# Supplementary Note: Single-Residue Mutations in a Two-Helix Minibinder Against an Hcp1-Family Type VI Secretion Effector

The most distinctive residue of the site was a proline, held in a target loop between a tyrosine-aspartate pair and an asparagine. The target belongs to the Hcp1 family of type VI secretion system effectors, whose members stack as rings into the tube of the secretion machine. The binder was a 67-residue minibinder. Every structure and outcome below was computed by a structure prediction model; none has been tested at the bench.

Target sequence: MPDRTDAPSTKIDGFLKVPDIKGPSKRDGHEDEIEIHGVDYKMIAPYDPNSLSRRGRVSMGMIKFIKHYDKSSPYLKKALFENKALDEVVFSARRTIDGETSDYLVVTLTDASIMEYDMRQAQDEPDLIEEEVSFAYKKIKFVYDKDDEIEMDVYVGK

Starting binder sequence: SEEERRERREALREFLRQQYLELAILVRILENRIRNPSKTEEERAEAREEIAEAREKMEEILEELAQ

Backbone model:
Amino acid sequence: MPDRTDAPSTKIDGFLKVPDIKGPSKRDGHEDEIEIHGVDYKMIAPYDPNSLSRRGRVSMGMIKFIKHYDKSSPYLKKALFENKALDEVVFSARRTIDGETSDYLVVTLTDASIMEYDMRQAQDEPDLIEEEVSFAYKKIKFVYDKDDEIEMDVYVGK
Amino acid sequence: SEEERRERREALREFLRQQYLELAILVRILENRIRNPSKTEEERAEAREEIAEAREKMEEILEELAQ
């Protein structure tokens, strides 16, 4: 049960697996992954403001992960600096319902690259550095509760 | 109004710039795919075709922005 001083969390219980980059997680099933407490993702239908109609492909935004500075952070910055190809990046969001813990949302990026990195002092935890890492990708797949999935390709068209 | 027309034109230019940026990012991802030794020659050929299509669309955007 949540503490009364801990309002319903705005943070997620998430994990990010990046090729060859270890995070601090010791959680079962997610050892050595990066701990993630926020995610931002946006898709925009491409409305042409001049013609007042849809034009072009859906805008498939980069996906941004919010985390605290940890042992993975120097290597994430290095991967950005080097434009490292990341064959598969996996984000898992976990929840516990009725005593059972599961990865209720799994997001898989295929052929990804780190495109943006932001670092700042955490507002709620002044002894911590918060960072945001944004990924571009060729494909993104969302799996909800192991049963409902969709995969989308950022494809120019044929 | 004149102000509304100017705002729509600036919105259109921003829309085009965003489309161009997303295509440029895609080209970068596809170039990484071509260089990746774990990819098959079929995958690399597909990436080259997609780059050509993306660059054609990028050129169309530049022409529209020049108007």

That proline is target P49. In the starting design, binder A11, L12 and F15, all on the first helix, packed against it. Further along this helix, I25, L26, R28, I29 and N32 met target strands and the loop residue N83. The second helix added E50, which paired with target K138. Each mutation below was made on the running best, which at first was the starting design.

## E50->R

In the E50->R variant, recognition of the target was predicted to be far poorer than in the running best. Binder E50, on the second helix, had formed a salt bridge with target K138 and packed on target Y155. With arginine there, the model could not place the complex confidently, so no new contacts can be read. The likely reason is charge: arginine would set a positive group against the positive K138. The mutation was dropped.

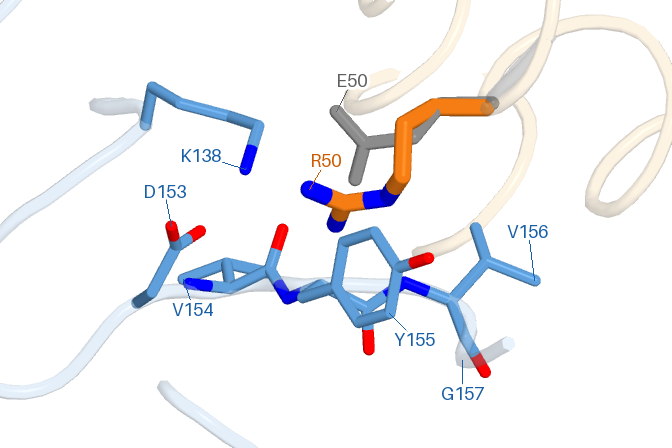
E50->R laid onto the earlier design's pose, near target K138, D153 and Y155, with the old side chain in gray, the new one in orange and target residues in blue. Throughout, dashed lines are the polar contacts of just the one model drawn; the text counts only contacts that most of the models share.

## R33->I

In silico, the R33->I variant's affinity improved over the running best. Binder R33, late in the first helix, had formed a salt bridge with target D111. Isoleucine gave up that charge pair and packed on target D111 and K138 instead. Binder K39 also paired with D111 in the starting design, so the arginine may have been partly redundant, leaving more to gain from nonpolar packing. R33->I was carried forward into the running best.

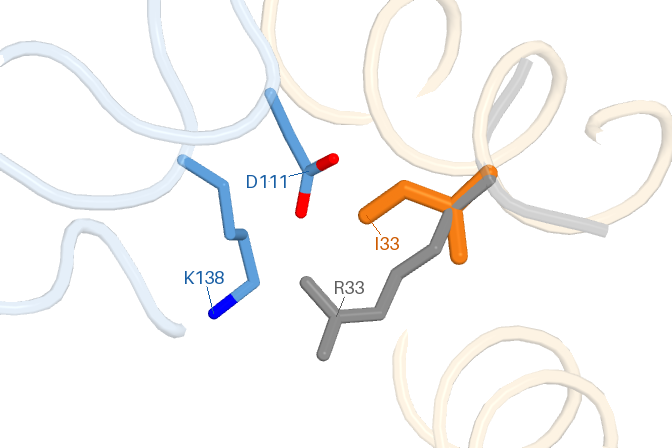
R33->I beside target D111 and K138.

## S38->K

S38->K, compared with the running best, was predicted to leave affinity for the target about the same. Binder S38, in the loop between the helices, had made only marginal contact with target D87. Lysine formed a salt bridge with that aspartate, a sensible match of charge. The lack of a visible gain suggests that this pair added little at the edge of the site. The running best kept serine.

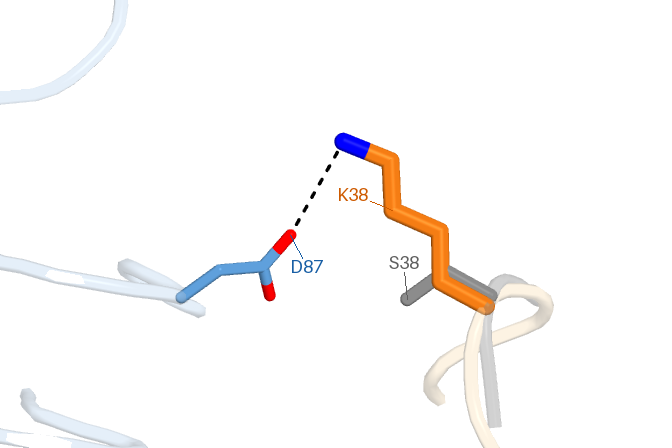
S38->K facing target D87.

## E22->P

In the E22->P variant, recognition of the target was predicted to be about equal to that of the running best. Binder E22, on the first helix, had hydrogen-bonded to target S59 and packed on it; proline kept only a slight touch. Nearby, the side chain of binder Q19 moved its hydrogen bond from the backbone of target R55 to that of R57. The bond to S59 was apparently dispensable. The mutation was not kept.

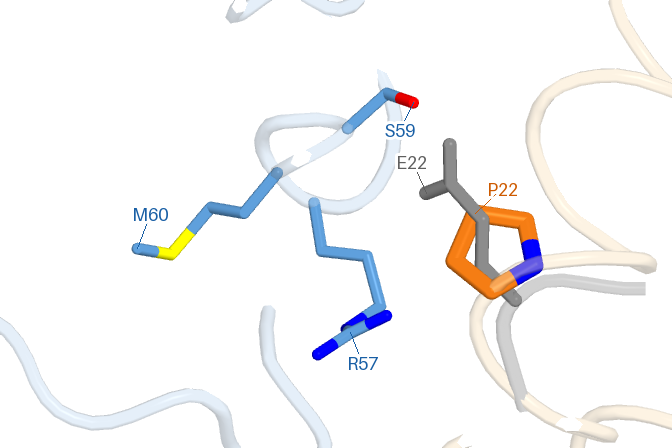
E22->P near target R57, S59 and M60.

## R35->Y

In silico, the R35->Y variant's affinity was roughly on par with the running best. Binder R35, at the end of the first helix, had scarcely reached target N83, and tyrosine made no lasting contact with the target. Binder I29 gained packing on target Y137, while L26 lost its packing on K138. With so little contact to lose at position 35, a neutral result is unsurprising. Arginine stayed.

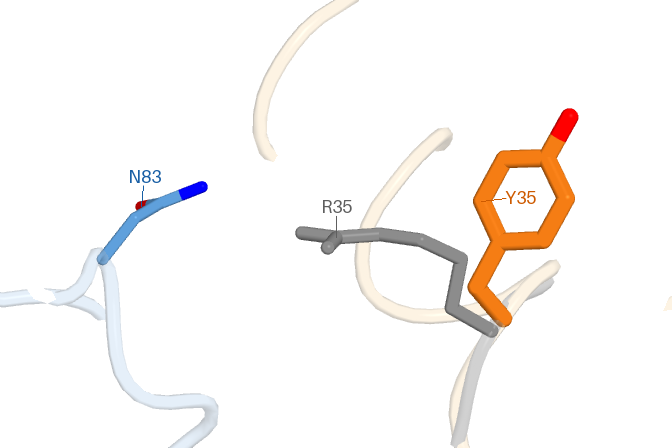
R35->Y in the neighborhood of target N83.

## L30->I

L30->I, compared with the running best, was predicted to largely preserve affinity for the target. Binder L30, on the first helix, packed on target K138, and isoleucine did the same. Binder L26 lost its own contact with K138. The two side chains are nonpolar and equal in size, which probably explains the similar outcome. Leucine was retained.

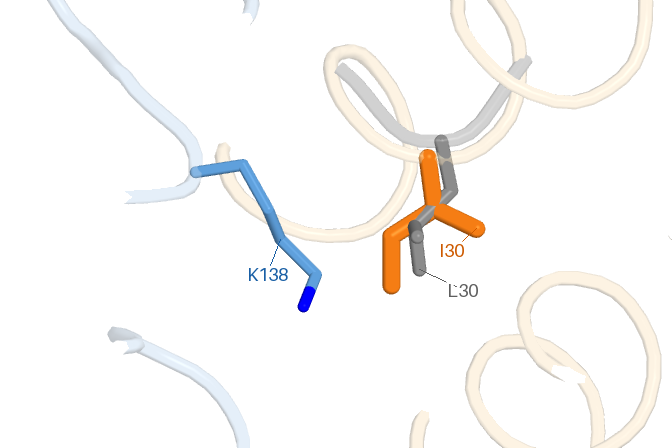
L30->I against target K138.

## K57->Y

In the K57->Y variant, recognition of the target was predicted to be much the same as in the running best. Binder K57, on the second helix, had packed on target V156; tyrosine packed on target K158 instead. The Q19 side chain again shifted its hydrogen bond from the backbone of target R55 to that of R57. One modest contact seems to have replaced another. The running best kept lysine.

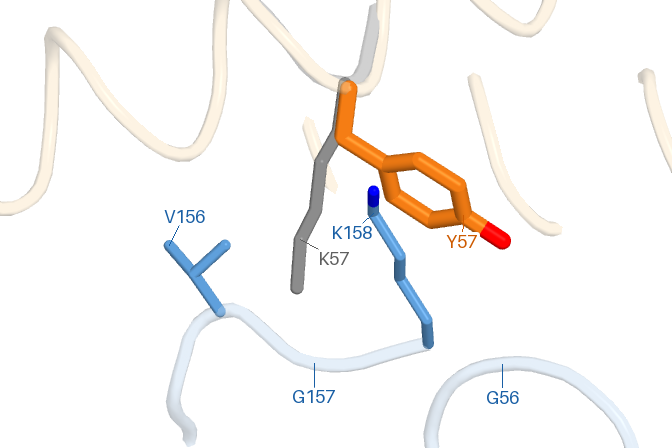
K57->Y near target G56, V156, G157 and K158.

## L30->R

In silico, the L30->R variant's affinity was about level with the running best. Where leucine had packed on target K138, arginine still packed there but brought a like charge close to it, while forming a salt bridge with target D153. Binder E50 lost its salt bridge with K138. The new attraction may have been offset by the repulsion and the lost pair. Leucine remained in place.

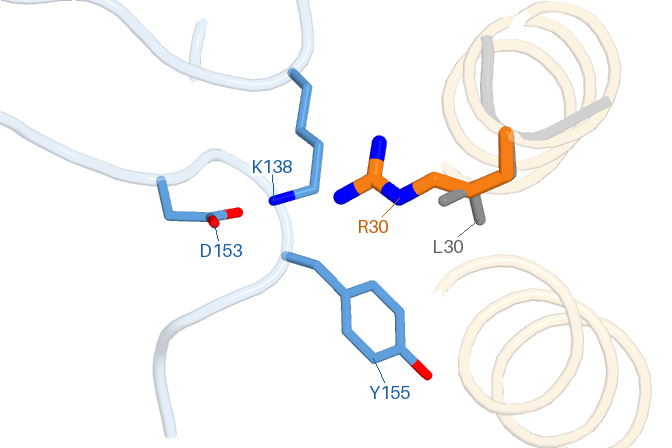
L30->R among target K138, D153 and Y155.

## A54->V

A54->V, compared with the running best, was predicted to enhance affinity for the target. In the running best, binder A54, on the second helix, had only grazed target V156. Valine packed on target Y155, and binder I29 gained packing on Y137 while L26 lost its packing on K138. A slightly larger nonpolar side chain probably filled space that alanine had left open. A54->V joined R33->I in the running best.

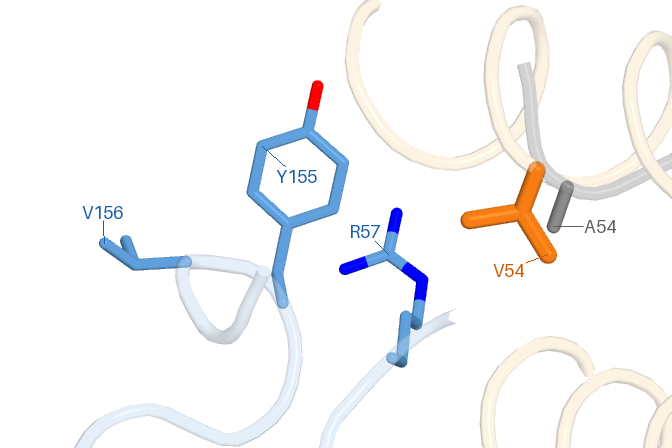
A54->V near target R57, Y155 and V156.

## L26->Y

In the L26->Y variant, recognition of the target was predicted to be poorer than in the running best. Binder L26, on the first helix, had packed on target V154 and Y155. Tyrosine kept both contacts, added packing on K138 and hydrogen-bonded to D153. Against this, binder E53 lost its hydrogen bond to Y155. The contacts do not clearly explain the decline, although the bulkier ring may have disturbed its surroundings. Leucine stayed.

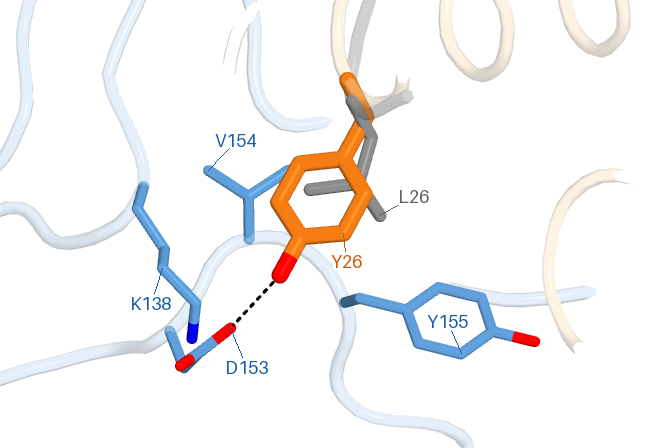
L26->Y with target K138, D153, V154 and Y155.

## I29->V

In silico, the I29->V variant's affinity was close to that of the running best. Binder I29, on the first helix, packed on target A136, Y137 and K138, and valine touched the same three residues. Binder R28 lost its hydrogen bond to target N83. Valine is smaller but equally nonpolar, which likely let it serve in the same place. The running best kept isoleucine.

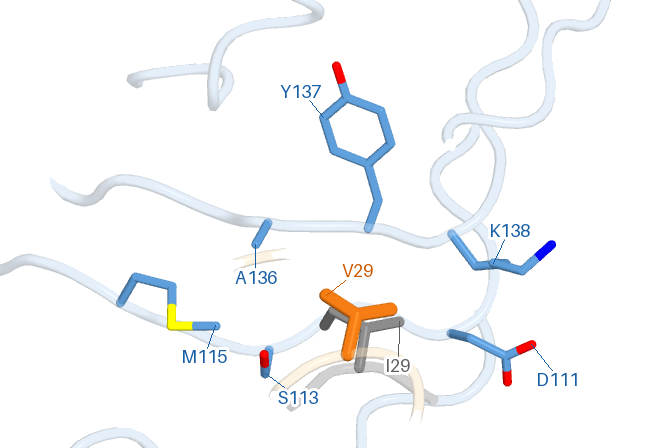
I29->V over target A136, Y137 and K138.

## Q19->I

Q19->I, compared with the running best, was predicted to reduce affinity for the target greatly. The side chain of binder Q19, on the first helix, had hydrogen-bonded to the backbone of target R55. For the isoleucine variant, the model gave no trustworthy placement. Isoleucine's side chain cannot hydrogen-bond, so losing that link is a plausible cause. Glutamine was kept.

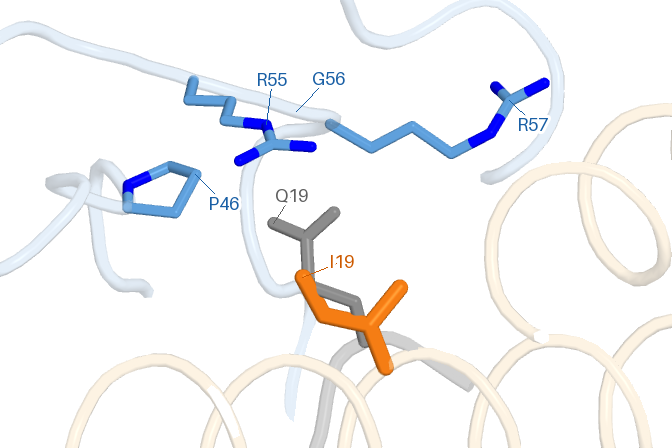
Q19->I laid onto the earlier design's pose, near target P46, R55, G56 and R57.

## N32->Y

In the N32->Y variant, recognition of the target was predicted to be far poorer than in the running best. Binder N32, on the first helix, had hydrogen-bonded to target N83 and S113. With tyrosine, the predicted complex was too uncertain to interpret. Tyrosine lacks asparagine's amide and is much larger, so it probably could not take over that role. The mutation was discarded.

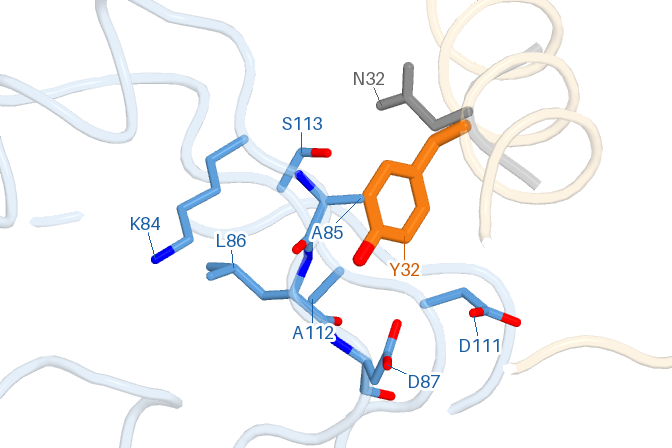
N32->Y laid onto the earlier design's pose, near target D87, D111 and S113.

## N32->D

In silico, the N32->D variant's affinity declined sharply relative to the running best. Aspartate is close to asparagine in size, yet the model again settled on no reliable arrangement in place of the bonds to target N83 and S113. Because size hardly changed, the likely culprit is the swap of a neutral amide for a negative charge. Asparagine stayed.

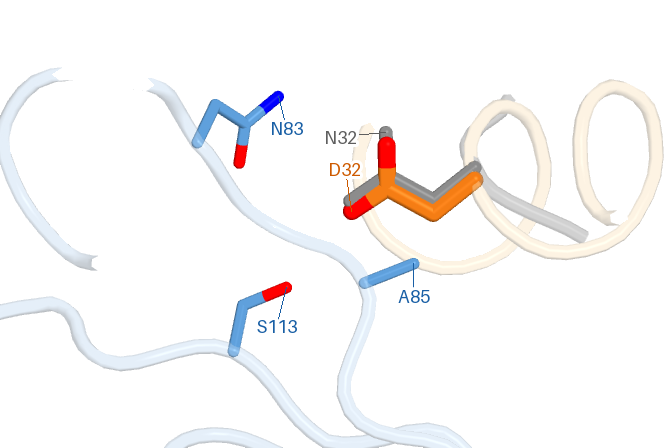
N32->D laid onto the earlier design's pose, near target N83, A85 and S113.

## R35->A

R35->A, compared with the running best, was predicted to leave affinity for the target nearly unchanged. Binder R35 had made only a faint contact with target N83, and alanine made no steady one. Tyrosine had been tolerated here too, which suggests that this position contributes little to the interface. Arginine was retained.

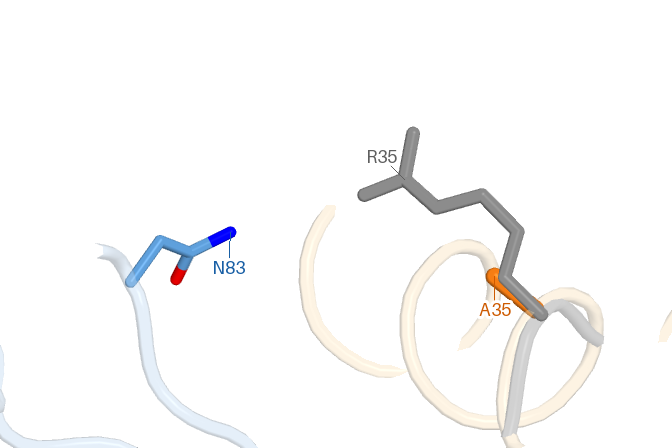
R35->A in the neighborhood of target N83.

## I33->R

In the I33->R variant, recognition of the target was predicted to be poorer than in the running best. This mutation undid R33->I, now with V54 present. Arginine regained its salt bridge with target D111, but the isoleucine's packing on D111 and K138 was gone. In both backgrounds the nonpolar side chain came out ahead, so packing probably outweighs the extra charge pair here. Isoleucine stayed.

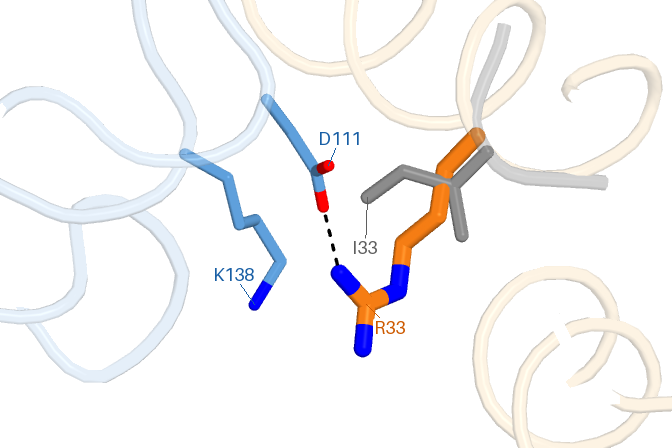
I33->R beside target D111 and K138.

## The Overall Best Design

The overall best design carried R33->I + A54->V and was predicted to bind far better than the starting design.

Final binder sequence: SEEERRERREALREFLRQQYLELAILVRILENIIRNPSKTEEERAEAREEIAEVREKMEEILEELAQ

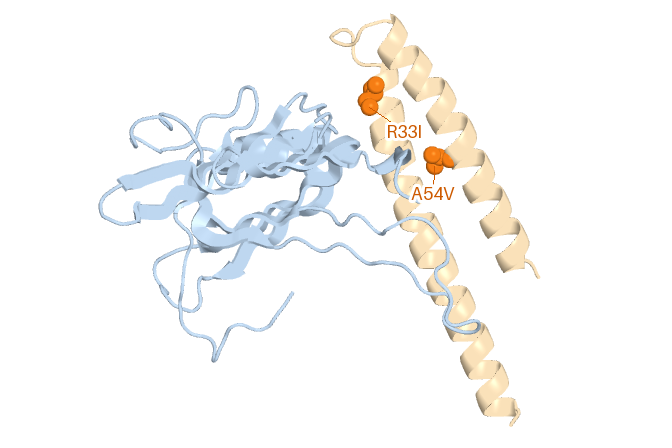
The whole final complex, with the target in pale blue, the binder in pale orange, and the side chains changed from the start, I33 and V54, as orange spheres.

## What This Target Wants From a Binder

The predictions favor a first helix that carries most of the interface. Near target P49, small or aromatic nonpolar residues served at A11 and F15, though neither was varied. Position 19 appears to need a polar side chain that can hydrogen-bond to the target's backbone, and position 32 the neutral amide of asparagine: both a bulky ring and a negative charge fared badly there.

Around target K138 and Y155, the predictions favor nonpolar side chains at 33 and 54, leucine over tyrosine at 26, and either isoleucine or valine at 29. An acidic residue suits position 50, opposite K138; reversing its charge is best avoided. Position 30 accepted both nonpolar and positive side chains.

Positions 22, 35, 38 and 57 tolerated the changes tried, so they look like poor places to seek large gains. An added salt bridge was no guarantee of improvement: those gained at 30 and 38 brought no clear benefit, and the one regained at 33 came with a decline.